Target: putative secreted protein from unclassified Streptomyces.

Target sequence: MAFSLVAAMSLAVASCGGGGDGDSGKESTSSSPAATREDRPSSPAAQPSSEESGDAVLAEVKGGQELDLKITSAQRDAAGFVTVSGTVTNGSGNAWTAADWRGDERELRDNGGSIAGASLVDGGAKKRYLVLRDTQGRCLCTRFVGGVNPGATTDWFAQFPAPPASTKKVTFQVGSMPPAEIPLSEAQ

Starting minibinder sequence: MKKFKIKERTLVKRGGKTFLIVEFVDEGEDDSSLDRVASFPLDEDDVNSLADEDKLQALLNKFFR

A model of the two together, with the target as the first chain:
């Protein structure tokens, strides 16, 4: 128990408002509040990936060829790297092969159809962070195998060296898409 | 052959591998240019070789010319 061991307490829980179930009395808090159900929110029928409403979109930009780029996560890890994740939707009537997202650098030539040309820019520090790559030049990033069909949405990720902890926001750039400013957060 | 001005080099461990993180610009770039920050893994034997400036230049020329 403990007070908050209660921690166990939860009670806290509920915003504090306790919660009950079990039998009687246990003050089944009339919690109903937004995230009430002790377990999961309302209808899990949506996406089985059980994403936690944390599907916030950090940035969304639209580019040529009817592309819609959304960034949904940009998290530092304990090892000093950042993983950025998101989606891309091909709103055009033609398959999209991501040809210009590889970038123009010679060492990226074997990363066709990938997001290897992405970068994070810290304009205040005048630094551009490149996608991680192995000694053979292969990116630590998504390859869009088979491209993206008309109307389809595909997930992607890319890993970068982390900016200093004092840098709270960066600009994400890829291909000819408009730049997208995103905040950086910590992964637990 | 291009020469880079290397502003910083750092070794970090991740998942049992050692990564080089290097910040650099092309020599001759003016102050308005952005520094590039790149990272890739190194073999343990190569870690000591990176104190040699010529070898680091060769590595960067292999990938970022």
């Amino acid at each position: 128990m403990a007070f908050s061991l209660v921690a166990a307490m939860s009670l806290a829980v509920a915003s504090c408002g306790g919660g009950g179930d079990g039998d009687s009395g246990k003050e089944s808090t009339s919690s109903s509040p937004a995230a009430t159900r002790e377990d999961r929110p309302s209808s899990p029928a949506a996406q089985p990936s059980s994403e936690e409403s944390g599907d916030a979109v950090l940035a969304e930009v639209k580019g040529g060829q009817e592309l819609d780029l959304k960034i949904t996560s940009a998290q530092r890890d304990a090892a000093g790297f950042v993983t950025v994740s998101g989606t891309v939707t091909n709103g055009s009537g033609n398959a999209w092969t991501a040809a210009d997202w590889r970038g123009d650098e010679r060492e990226l030539r074997d990363n066709g159809g990938s997001i290897a040309g992405a970068s994070l820019v810290d304009g205040g520090a005048k630094k551009r962070y490149l996608v991680l790559r192995d000694t053979q030049g292969r990116c630590l990033c998504t390859r869009f195998v088979g491209g993206v069909n008309p109307g389809a949405t595909t997930d992607w990720f890319a890993q970068f060296p982390a900016p200093p902890a004092s840098t709270k926001k960066v600009t994400f750039q890829v291909g000819s898409m408009p730049p997208a400013e995103i905040p950086l957060s910590e992964a637990q | 052959m291009k020469k880079f001005k290397i502003k910083e080099r750092t070794l970090v461990k991740r998942g049992g591998k050692t990564f080089l993180i290097v910040e650099f610009v092309d020599e001759g770039e003016d102050d308005s240019s952005l520094d590039r920050v790149a990272s890739f893994p190194l073999d343990e034997d190569d870690v000591n070789s990176l104190a040699d400036e010529d070898k680091l230049q060769a590595l960067l020329n292999k990938f970022f010319r």

All structures and binding effects described here are computed, not measured experimentally.

## Mutant 1

The starting design, the first parent, receives R14H and L34Q. Binder R14 forms a salt bridge with target D77, hydrogen-bonds to Q159 and rests against A79 and F81, while binder L34 contacts target V121, K126 and R128. The pair is predicted to impair binding and is dropped. H14 loses both polar interactions, the likely cost, and Q34 trades target V121 for a hydrogen bond to R128.

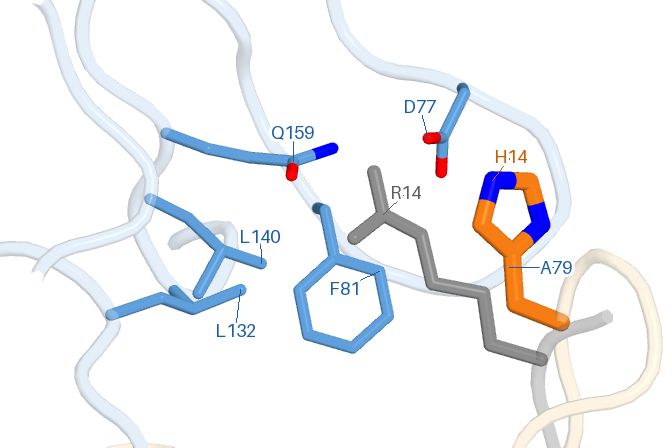
R14H near target D77, A79, F81 and Q159, with the old side chain gray, the new one orange and target residues blue. Only one of the repeated predictions is pictured each time, with dashes for its possible hydrogen bonds; only those that persist from model to model count as bonds in the text.

## Mutant 2

This mutant combines E23D, A38M, S39L and F64E. In the parent, E23 pairs with target K127, A38 grazes target L130 and P161, S39 contacts target L132 and R133, and F64 lies against target L130 and R133. A large predicted loss follows, so the parent stays. The complex cannot be modelled reliably, leaving no contacts to explain the result.

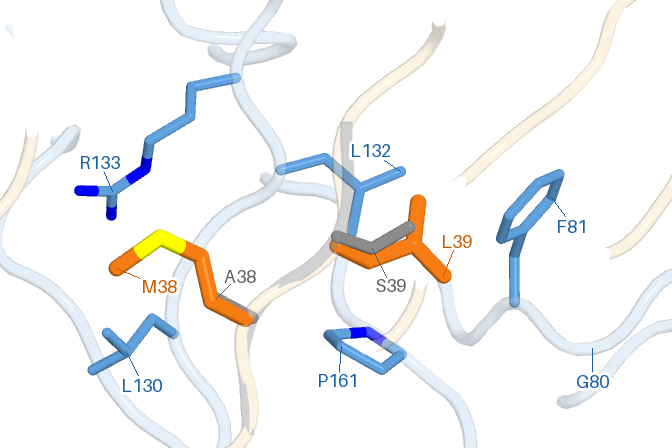
S39L and A38M near target L130, L132, R133 and P161.

## Mutant 3

The substitutions are I21V, D31P, L34P and S39A. Binder I21 contacts target F81, loop residues D31 and L34 lie by target K126, and S39 bonds to the target R133 backbone. Predicted binding is essentially unchanged, and none is kept. V21 loses target F81 and A39 loses the backbone bond; the contacts do not explain why this is tolerated.

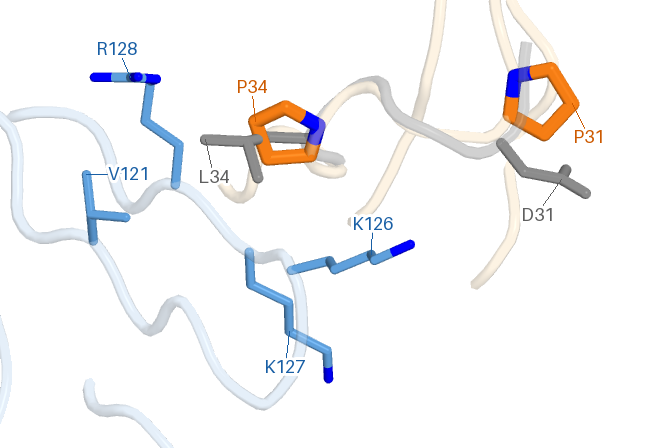
L34P and D31P near target V121, K126, K127 and R128.

## Mutant 4

L34P recurs with D26E, at a strand position lacking stable target contact. The pair is computed to be neutral and is not adopted. P34 loses target V121 but contacts K126, K127 and R128, suggesting that this loop does not require leucine.

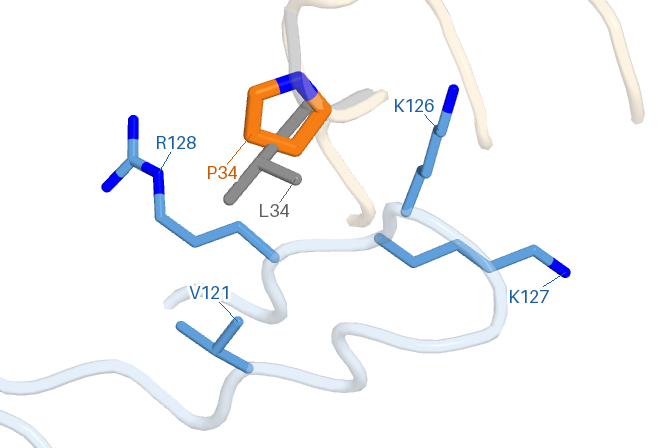
L34P near target V121, K126, K127 and R128.

## Mutant 5

K7Y is paired with D35S. Binder K7 has no lasting target contact, whereas D35, in the third strand, forms backbone hydrogen bonds with target K126 and R128. The mutant is predicted to improve binding and becomes the parent. S35 keeps those bonds and adds one from its hydroxyl to the target K126 backbone. This may explain the gain, since Y7 stays off the interface, but neither substitution is tested alone.

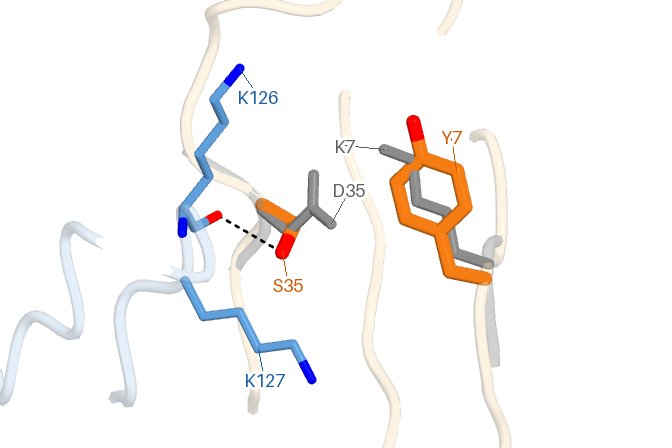
D35S and K7Y, shown with target K126 and K127.

## Mutant 6

S35Y and A38M replace the serine bonded to target K126 and the alanine near target L130 and P161. The combination is computed to be unfavorable and is discarded. Y35 leans on target K126 and M38 on target L130, but the serine's side-chain bond is gone, as is the contact of binder P41 with target T135. Added bulk may suit this strand poorly.

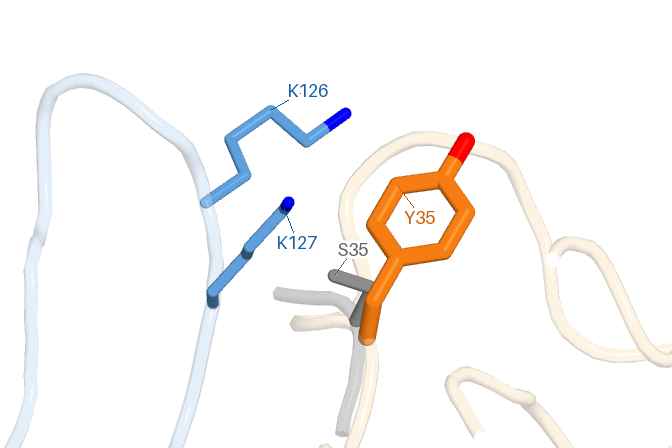
S35Y beside target K126 and K127.

## Mutant 7

K5L, P41L, D43R and F63H enter together. Binder K5 and D43 lack stable contacts, P41 touches target D134 and T135, and F63, in the second helix, only brushes target E107, R133 and D134. The result is a large predicted gain, and all four pass into the new parent.

L41 makes a backbone hydrogen bond with target R133, plausibly because leucine has the amide hydrogen that proline lacks. H63 contacts target E107 and hydrogen-bonds to R133 and the T135 backbone, which a phenyl ring cannot do. Binder F19 also gains target L132 and L140, and I21 gains target P161. L41 and H63 are the likely contributors, although their effects cannot be separated.

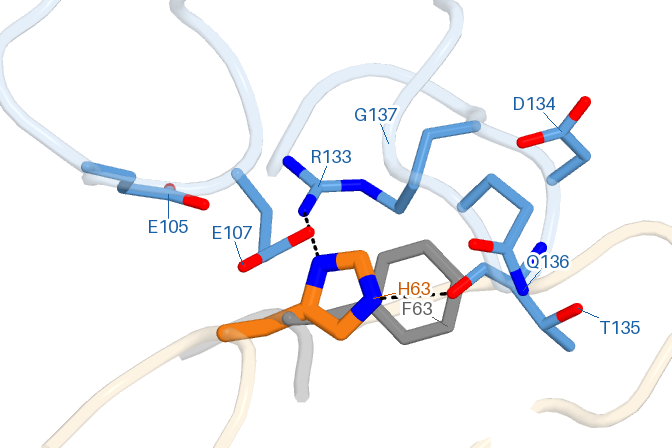
F63H near target E107, R133 and T135, with the old binder overlaid on the new pose.

## Mutant 8

S32D and D46E alter binder residues that skim target K126 and T135, respectively. There is no appreciable predicted change, and the parent stands. D32 remains marginal, while E46 hydrogen-bonds to target T135. That bond may only repay the cost of ordering and desolvating a flexible side chain.

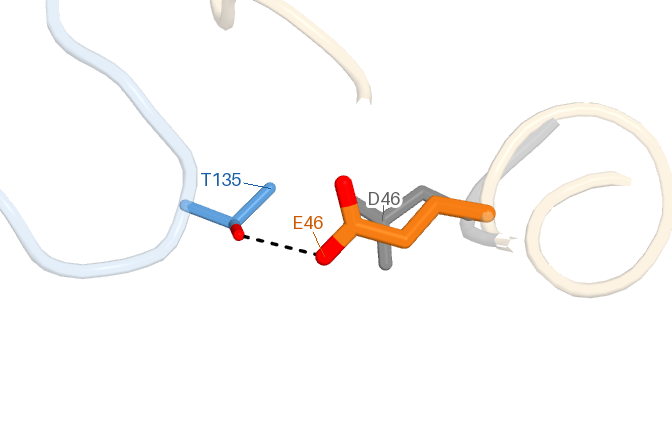
D46E beside target T135.

## Mutant 9

T10L changes a strand position with no stable target contact, and S32Y the loop position near target K126. Computed binding stays about level, so neither is retained. L10 gains no contact and Y32 only grazes target K126, suggesting that both positions are peripheral.

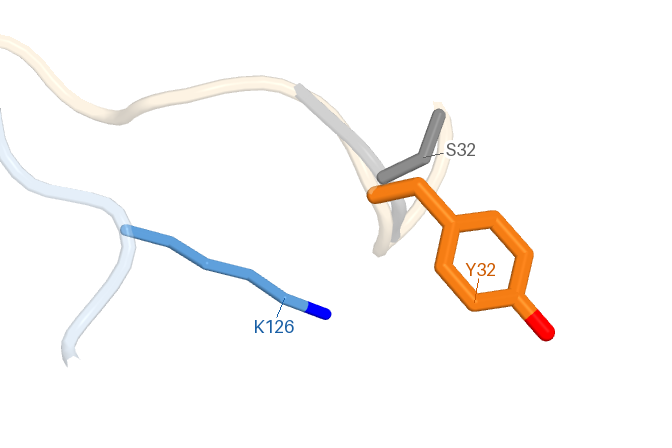
S32Y beside target K126.

## Mutant 10

This mutant carries L11W, S35D, V37F and F64K. Binder L11 is off the interface, S35 pairs with the target backbone, V37 sits against target K127, Y129 and P161, and F64 covers target E105, L130 and R133. The set is computed to be strongly unfavorable and is rejected. Backbone pairing survives, but F37 loses target P161 and K64 holds no stable contact. Lost nonpolar packing is a likely cause.

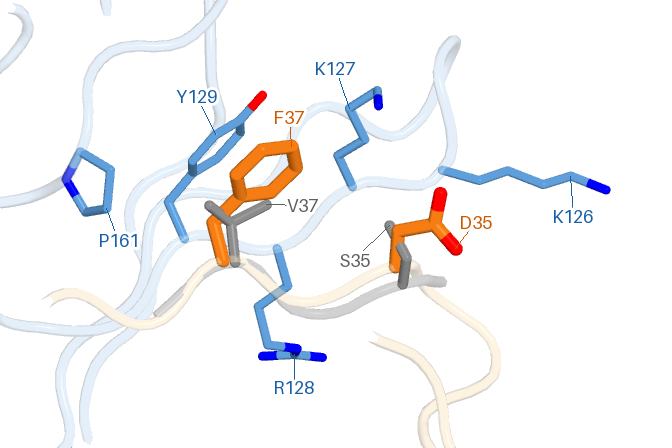
V37F and S35D near target K126, K127, Y129 and P161.

## Mutant 11

R14P and S35T replace the arginine bonded to target D77 and Q159 and the serine paired with target K126 and R128. A predicted loss leaves the parent in place. T35 preserves the backbone bonds, but P14 touches only target A79. As with histidine, losing the arginine's polar interactions probably matters, and proline may also distort the first strand.

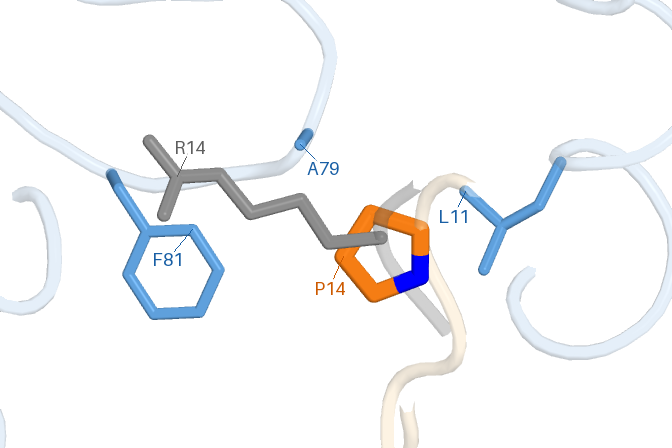
R14P near target A79 and F81, with the old binder overlaid on the new pose.

## Mutant 12

Here the substitutions are R9L, R14G, F19V and F64I. Binder R9 has no stable contact, R14 pairs with target D77, F19 spans target F81, L132 and L140, and F64 meets target E105, L130 and R133. Together they are predicted to impair binding severely and are dropped. The binder shifts: G14 disengages, V19 retains only target F81, and I64 makes glancing contacts. Binder V12 and I21 also lose target F81. The smaller side chains apparently cannot fill the interface.

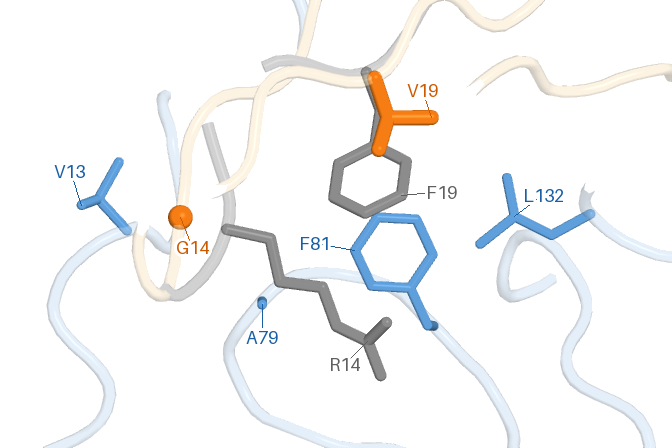
R14G and F19V near target A79, F81 and L132, with the old binder overlaid on the new pose.

## Mutant 13

R36D, V37W, L41N and K62T are combined. Binder R36 contacts target L130, V37 reaches target P161, L41 meets target R133 and D134, and K62 touches target E107 while hydrogen-bonding to T135 and Q136. The predicted loss is large, and the parent is kept. D36 gains a salt bridge with target R128 and N41 preserves the leucine's contacts, but W37 loses target P161 and T62 loses both hydrogen bonds. These losses probably outweigh the new ion pair.

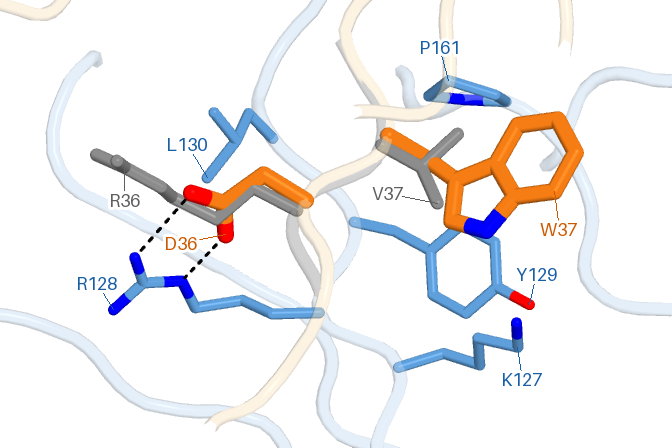
V37W and R36D near target R128, Y129, L130 and P161.

## Mutant 14

F19D, L20E, I21Y and D31T affect the second strand and the following loop. Binder F19 and I21 share target F81, L20 has no stable target contact, and the D31 backbone bonds to target K126. Computed to be highly unfavorable, the mutant is set aside. Y21 contacts target F81 and L132, but D19 disengages, the binder moves, and its R14 loses target D77. Aspartate probably suits this nonpolar patch poorly, and E20 may disturb the fold.

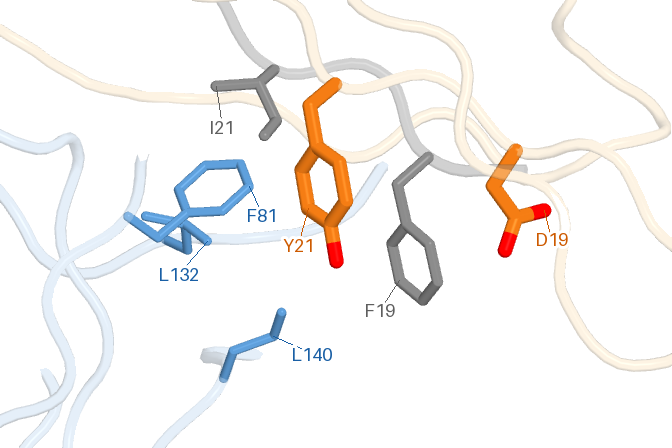
I21Y and F19D near target F81, L132 and L140, with the old binder overlaid on the new pose.

## Mutant 15

The parent receives R36K, V37L, L50I and K62Y. Binder R36 rests on target L130, V37 on target K127, Y129 and P161, and K62 bonds to target T135 and Q136; binder L50 is off the interface. The set is predicted to impair binding greatly and is not kept. K36 retains target L130, but Y62 loses the hydrogen bonds, and L37 loses target P161, as phenylalanine and tryptophan do. Compact, branched valine seems to fit best, although it is never replaced alone.

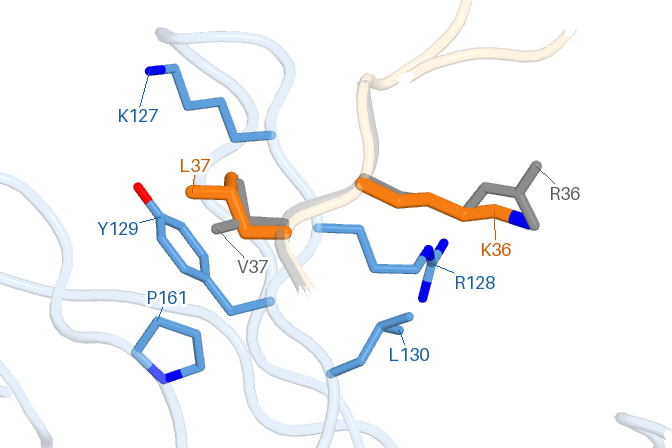
V37L and R36K near target K127, Y129, L130 and P161.

## Mutant 16

L11F and R43D change two binder residues without stable target contacts. The computed effect is negligible, and the parent remains. Neither new residue engages the target, and restoring D43 without evident cost suggests that D43R contributes little to mutant 7.

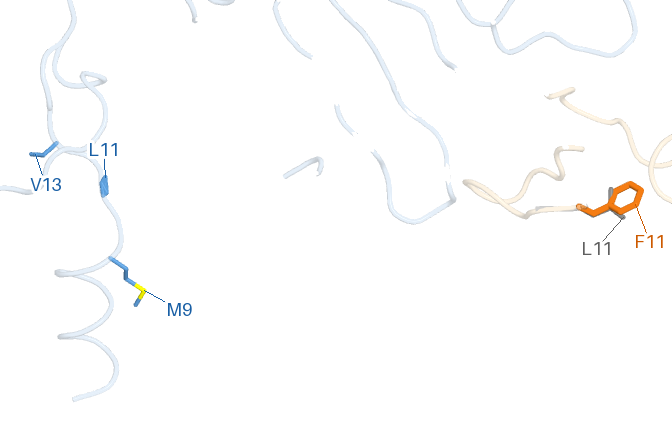
Binder substitution L11F, shown with target M9, L11 and V13.

## Final design

The best design is mutant 7, which carries K5L, K7Y, D35S, P41L, D43R and F63H. It shows a large predicted gain over the start, and its interface is modelled with confidence.

Final sequence: MKKFLIYERTLVKRGGKTFLIVEFVDEGEDDSSLSRVASFLLREDDVNSLADEDKLQALLNKHFR

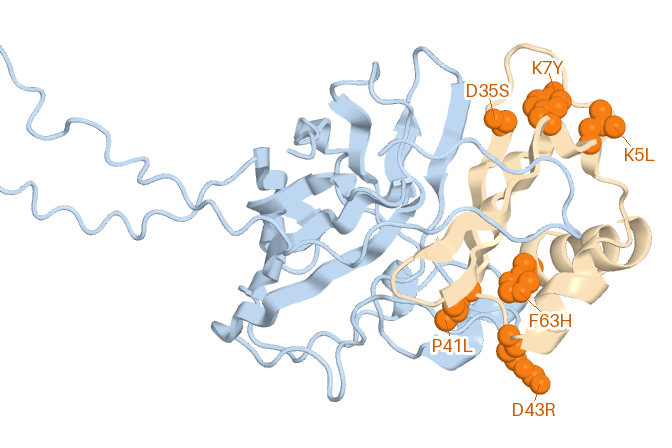
The final complex, with the target pale blue, the binder pale orange and side chains that differ from the start as orange spheres.

The predictions favor a binder strand whose positions 35, 37, 39 and 41 pair with the backbone of target K126, R128, L130 and R133. Serine appears to suit position 35, valine 37, and a residue with a free backbone amide 41. Alongside, nonpolar binder V12, F19 and I21 cover target F81, while R14 and E23 supply countercharges to target D77 and K127. On the second helix, the favored arrangement has hydrogen-bonding K62 and H63 near target T135, and aromatic F64 against target L130 and R133.

Because substitutions always come in groups, these preferences are inferences. Predicted losses accompany removing binder R14, enlarging V37, placing tyrosine at 35, replacing K62, or exchanging F19 or F64 for smaller or charged residues. Binder positions 32, 34 and 43 appear more tolerant.